The target is a bacterial addiction module antitoxin.

Target sequence: MTAPSKTFDFQDRDNLLRDPEQASIYLAECLEDGDMELFQEALRNVAKAQIGGVRAVAEQAHLSRENLYRALSKNGKPQLETVSKMLSALGLKFTVTPAHR

Starting nanobody, numbered sequentially along the chain: DVQLVESGGGLVQPGGSLRLSCAASGFTFSEADVGWFRQAPGKEREFIGAIDPIGVLTWYAYSEKGRFTISRDNSKNTLYLQMNSLRPEDTAVYYCAAYEIGLYTGSTTLYWGQGTLVTVSS

Predicted structure:
Amino acid sequence: MTAPSKTFDFQDRDNLLRDPEQASIYLAECLEDGDMELFQEALRNVAKAQIGGVRAVAEQAHLSRENLYRALSKNGKPQLETVSKMLSALGLKFTVTPAHR
Amino acid sequence: DVQLVESGGGLVQPGGSLRLSCAASGFTFSEADVGWFRQAPGKEREFIGAIDPIGVLTWYAYSEKGRFTISRDNSKNTLYLQMNSLRPEDTAVYYCAAYEIGLYTGSTTLYWGQGTLVTVSS
């Protein structure tokens, strides 16, 4: 088998986003310019990559499926608590650090 | 219906550059992973690379080693492949592909373009 050129590599994207370290880098990059819509799209992509998909994330986060789907819609405005619960279900957390001058 | 239409193929000399485009329609382009594959005569189709729906994550086959760059423009529903330092071994039919995951079902669908021929020869 030749090395990576024979893998089904769209599915490799799922594996990348199932790794909490890679998911955190991906999500953080989307927050860098304060673009919350981009962050929401990124969060949706991470959730879709999980084993069991968005449904499994909703169950782990103790959120209704309807609320999660609405929050992840293109124009959704999820509350901070909802985002925090989703991050926890993904093995992630918010932190707050001082802005250095 | 889903369409992926590649363009930009042709004859190029070794060491040259070529930019392929893939125009997409019939699905929500901005929600799909998209990427490029190629198939040389007598060989299996091989992955080149792909880019995630928002353009933040790219990943490439090991063999590409920085000669090829994938980008997307969601406002134009278009995927690009920039190929530099072309070699005769790059001669192949190049296909774009789209990977869609159903939000509610988690089902996966893979769509293929028709291909565009790239010939690298002096």

All structures and effects on binding described here are computed rather than measured, and rest on how a structure prediction model rates each interface.

## Step 1: position 99

Changing the binder's tyrosine 99 to arginine, in CDR3, is expected to enhance affinity, and the variant becomes the incumbent, the design on which further edits are made. Tyrosine only rests against target Phe10. Arginine keeps that contact, hydrogen-bonds to the Phe10 backbone and forms a salt bridge with target Asp14. These gains probably outweigh the nearby positive charge of target Arg13. Binder Tyr104 also picks up contact with target Arg55.

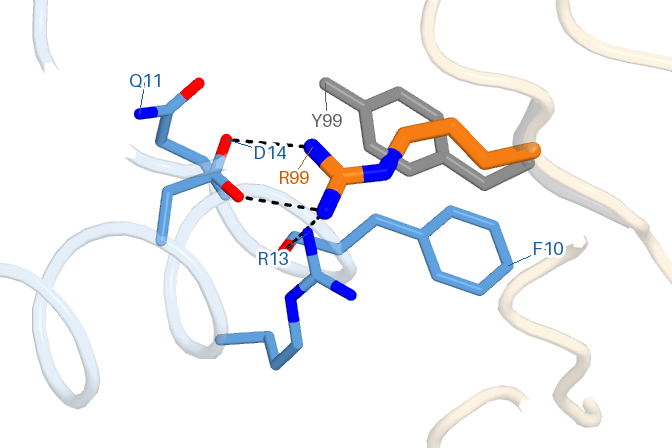
Tyrosine 99 (gray) to arginine (orange), with target Phe10, Arg13 and Asp14 in blue. Only one of the repeated predictions is pictured each time, with dashes for its possible hydrogen bonds; the discussion ignores those that don't recur across predictions.

## Step 2: position 57

In CDR2, leucine 57 to glutamine is expected to reduce affinity and is not kept. Leucine lies against target Arg13, Leu16, Leu17 and Tyr26, whereas glutamine retains only Tyr26. A polar amide seems a poor substitute on this largely nonpolar patch.

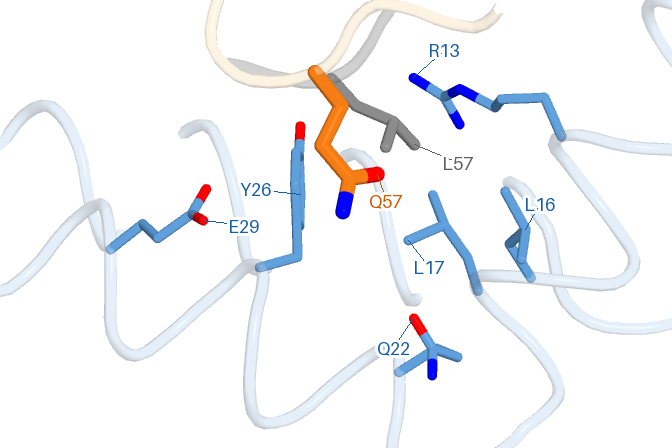
Leucine 57 to glutamine, with target Arg13, Leu16, Leu17 and Tyr26.

## Step 3: position 35

Glycine 35 to leucine, in CDR1, reduces expected affinity, so the incumbent stands. Glycine only grazes target Phe10, while leucine presses against both Phe8 and Phe10. However, binder Ala50 loses Phe10, binder Leu57 loses target Arg13, and binder Arg99 loses its hydrogen bond to the Phe10 backbone. The added bulk may push neighboring contacts apart.

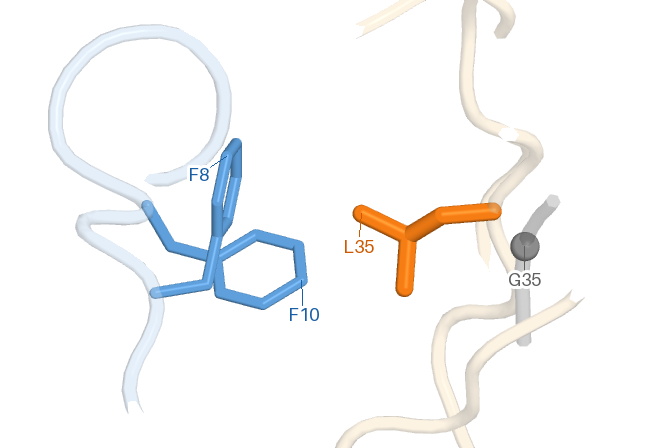
Glycine 35 to leucine, beside target Phe8 and Phe10.

## Step 4: position 104

Little change in affinity is expected from tyrosine 104 to histidine, in CDR3, and tyrosine stays. Histidine preserves the backbone-to-backbone hydrogen bond with target Arg55 but gives up packing against target Arg55, Arg65 and Tyr69. That packing apparently contributes little.

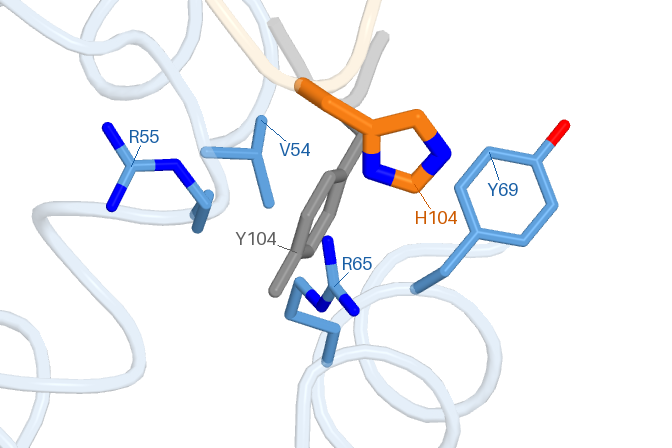
Tyrosine 104 to histidine, with target Arg55, Arg65 and Tyr69.

## Step 5: position 57

Changing leucine 57 to arginine is expected to reduce affinity, and the edit is dropped. Arginine hydrogen-bonds to target Gln22 and still meets Tyr26, but leaves Arg13, Leu16 and Leu17. Binder Trp59 also loses target Phe10. As with glutamine, a polar side chain seems unable to replace leucine's hydrophobic fit.

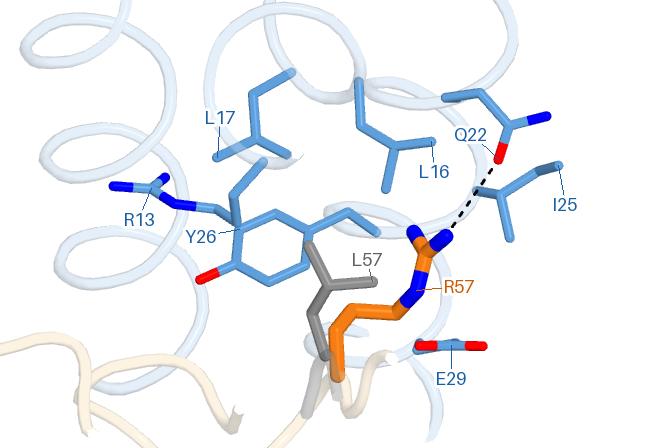
Leucine 57 to arginine, with target Leu16, Leu17, Gln22 and Tyr26.

## Step 6: position 99

Arginine 99 to glutamate is expected to reduce affinity sharply, so arginine remains. The salt bridge to target Asp14 and the interactions with target Phe10 disappear, and glutamate finds no lasting partner. Its negative charge is plausibly repelled by Asp14.

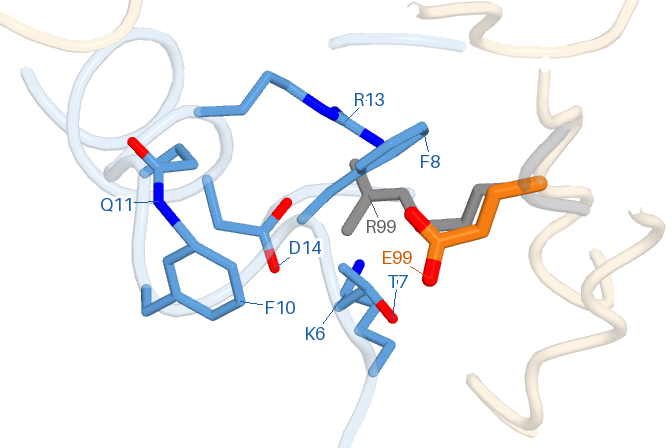
Arginine 99 to glutamate, with target Phe8, Phe10, Arg13 and Asp14.

## Step 7: position 52

A large reduction in affinity is expected for aspartate 52 to threonine, in CDR2, and the incumbent is unchanged. Aspartate sits against target Tyr26 and hydrogen-bonds to it. The variant cannot be placed reliably on the target, so loss of that bond is only a possible explanation.

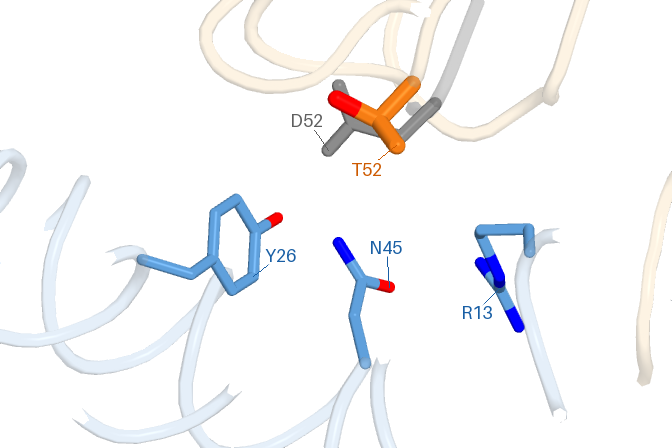
Aspartate 52 to threonine, with target Arg13, Tyr26 and Asn45.

## Step 8: position 33

The CDR1 edit aspartate 33 to phenylalanine is expected to reduce affinity and is set aside. The ring keeps contact with target Phe10 and reaches Leu17, but forfeits aspartate's salt bridge to target Arg13. Binder Leu57 and Trp59 lose target Leu16 and Phe10, respectively, and binder Arg99 loses its hydrogen bond. Both the missing charge and the extra bulk may contribute.

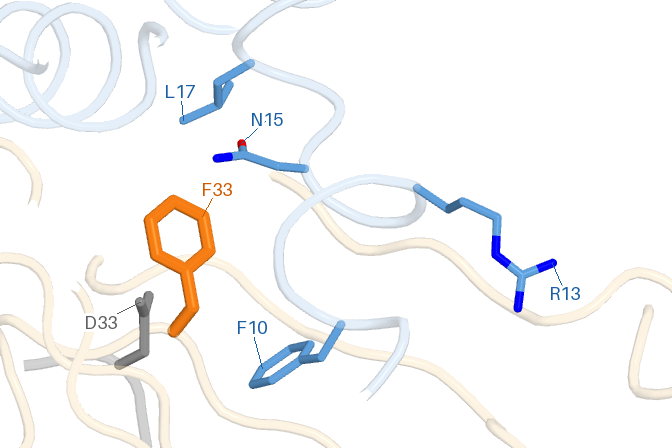
Aspartate 33 to phenylalanine, with target Phe10, Arg13 and Leu17.

## Step 9: position 104

Tyrosine 104 to tryptophan leaves expected affinity about the same and is not adopted. The larger ring keeps tyrosine's contacts and adds target Val54 and Ala58, while the backbones of binder Trp104 and Leu103 hydrogen-bond to that of Val54. Together with the histidine variant, this suggests that the extent of aromatic packing matters little here.

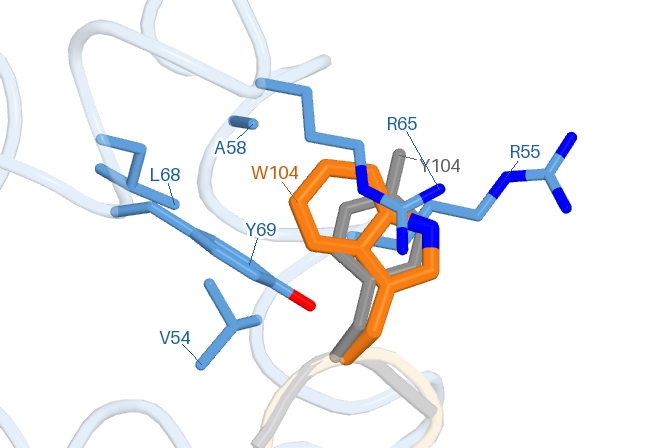
Tyrosine 104 to tryptophan, with target Val54, Arg55, Ala58, Arg65 and Tyr69.

## Step 10: position 98

Affinity is expected to fall with alanine 98 to tyrosine, in CDR3, so alanine is retained. Either residue makes only glancing contact with target Phe10. Further along the loop, binder Ile101 loses its backbone hydrogen bond to target Lys48, and binder Leu103 leaves target Arg44. The large ring may shift CDR3 while adding no useful contact.

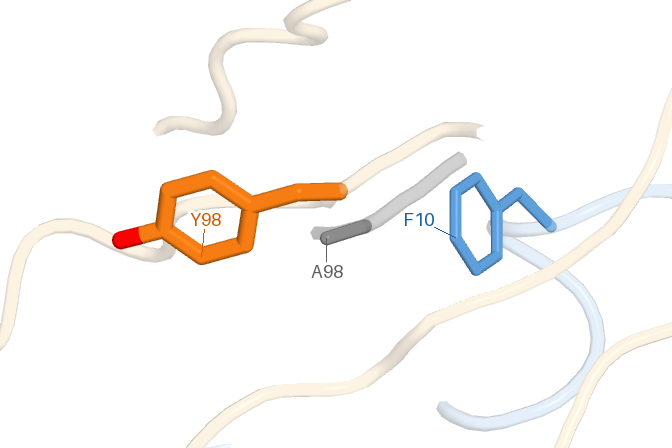
Alanine 98 to tyrosine, near target Phe10.

## Step 11: position 52

Aspartate 52 to leucine is expected to reduce affinity greatly and is discarded. No dependable binding arrangement emerges, so the new contacts are unknown. Leucine's side chain cannot hydrogen-bond to target Tyr26, and since polar threonine also fares badly, the site may need aspartate's particular charge or geometry.

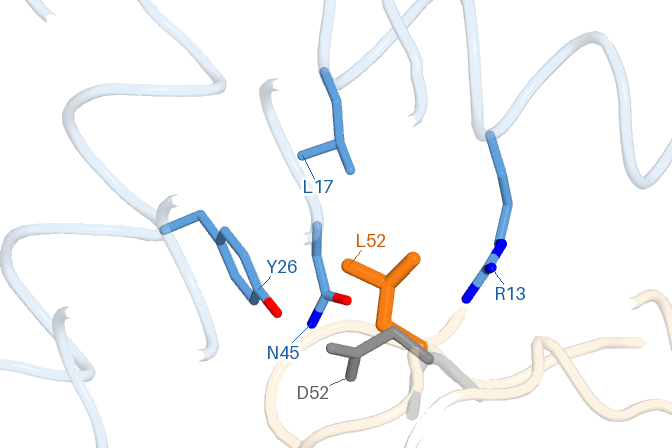
Aspartate 52 to leucine, with target Arg13, Leu17, Tyr26 and Asn45.

## Step 12: position 54

Shortening isoleucine 54 to valine, in CDR2, is expected to leave affinity essentially unchanged, and the incumbent keeps isoleucine. Valine still meets target Tyr26, Leu38 and Glu41 but no longer reaches Ala42, a contact that appears dispensable.

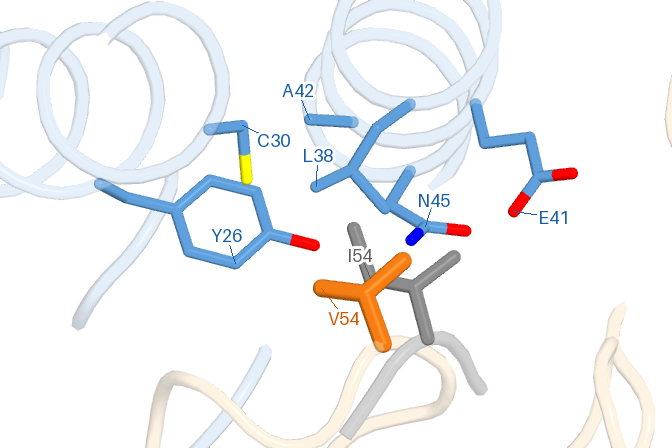
Isoleucine 54 to valine, with target Tyr26, Leu38, Glu41 and Ala42.

## Step 13: position 54

Isoleucine 54 to asparagine reduces expected affinity and is not carried forward. Asparagine hydrogen-bonds to target Tyr26, but of isoleucine's packing partners it keeps only Leu38. Binder Val56 gains target Leu38, while binder Leu57 loses target Leu17. Given that valine is tolerated, nonpolar character probably matters more here than exact size.

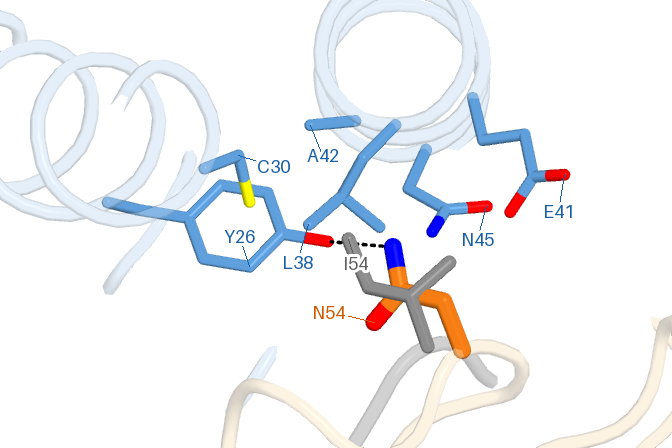
Isoleucine 54 to asparagine, with target Tyr26, Leu38, Glu41 and Ala42.

## Step 14: position 104

Enhanced affinity is expected from tyrosine 104 to arginine, which gives the new incumbent. Arginine stays against target Tyr69 and trades the contacts with target Arg55 and Arg65 for a salt bridge to Glu66. Binder Arg99 loses its hydrogen bond to the backbone of target Phe10. Because neither aromatic replacement makes much difference, the new charge pair is the likeliest source of the gain.

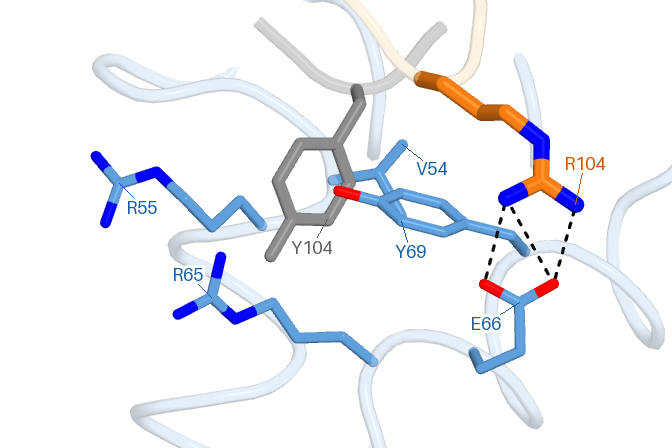
Tyrosine 104 to arginine, with target Arg55, Arg65, Glu66 and Tyr69.

## Step 15: positions 30, 31 and 110

This step combines serine 30 to aspartate and glutamate 31 to aspartate, in CDR1, with leucine 110 to glutamate, in CDR3. Together they are expected to enhance affinity, and all three enter the incumbent.

Beforehand, binder Ser30 only brushes target Lys74, and binder Glu31 is similarly loose against target Arg44 and Lys74. The new Asp30 forms a salt bridge and a backbone hydrogen bond with Lys74, while Asp31 forms salt bridges with target Arg44 and Lys48 and rests against Lys74. Binder position 110 moves from target Phe10 to Phe8, and binder Leu103 loses target Arg44. Better pairing with this basic patch is a plausible explanation, but no edit is tested alone, so none can take the credit.

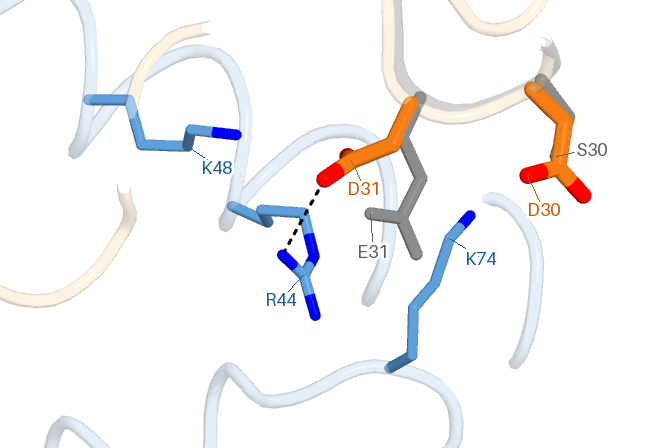
Serine 30 to aspartate and glutamate 31 to aspartate, with target Arg44, Lys48 and Lys74.

## Step 16: positions 28, 35 and 57

This step combines threonine 28 to serine and glycine 35 to aspartate, in CDR1, with leucine 57 to valine, in CDR2. The set is expected to reduce affinity severely, and none of it is kept.

In the incumbent, Thr28 and Gly35 lightly touch target Lys74 and Phe10, respectively, and Leu57 covers target Arg13, Leu16, Leu17 and Tyr26. The variant's placement is too uncertain to assign contacts. A charge beside the Phe10 ring or a shorter side chain at position 57 could be costly, but their effects cannot be separated.

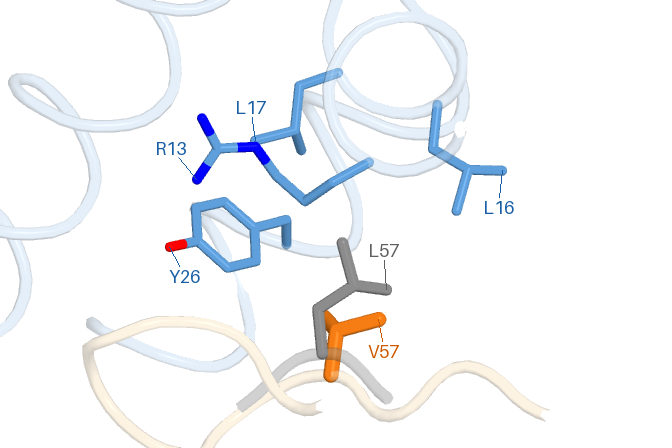
Leucine 57 to valine, superimposed on the earlier design's pose, with target Arg13, Leu16, Leu17 and Tyr26.

## Resulting design

The best design is the incumbent from step 15, whose expected affinity is far higher than that of the start. It carries serine 30 to aspartate, glutamate 31 to aspartate, tyrosine 99 to arginine, tyrosine 104 to arginine and leucine 110 to glutamate.

Final sequence: DVQLVESGGGLVQPGGSLRLSCAASGFTFDDADVGWFRQAPGKEREFIGAIDPIGVLTWYAYSEKGRFTISRDNSKNTLYLQMNSLRPEDTAVYYCAAREIGLRTGSTTEYWGQGTLVTVSS

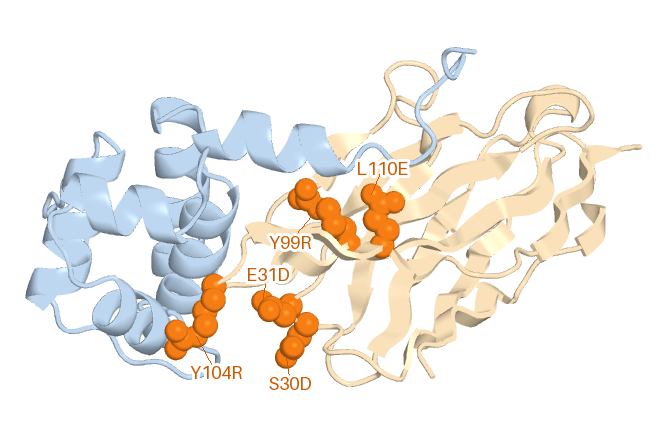
The whole final complex, with the target pale blue, the binder pale orange and side chains that differ from the start as orange spheres.

## What the predictions favor

The predictions favor a binder that matches the target's local charges: arginine at 99 and 104 facing target Asp14 and Glu66, and aspartate at 33 facing target Arg13. Aspartates at 30 and 31 complement target Arg44, Lys48 and Lys74, although they are supported only as a set with glutamate at 110.

Around target Tyr26, the favored binder residues are a hydrogen-bonding aspartate at 52, isoleucine or valine at 54, and leucine at 57. In the confidently modelled final interface, binder Phe37, Phe47, Ala50, Trp59 and Ala97 also enclose target Phe8 through Phe10, though no step varies them.

The predictions disfavor bulky replacements at binder positions 33, 35 and 98, polar side chains at 54 and 57, a negative charge at 99, and loss of aspartate at 52. Extra contact alone is a poor guide: the expected gains accompany new salt bridges that leave the CDR2 packing intact.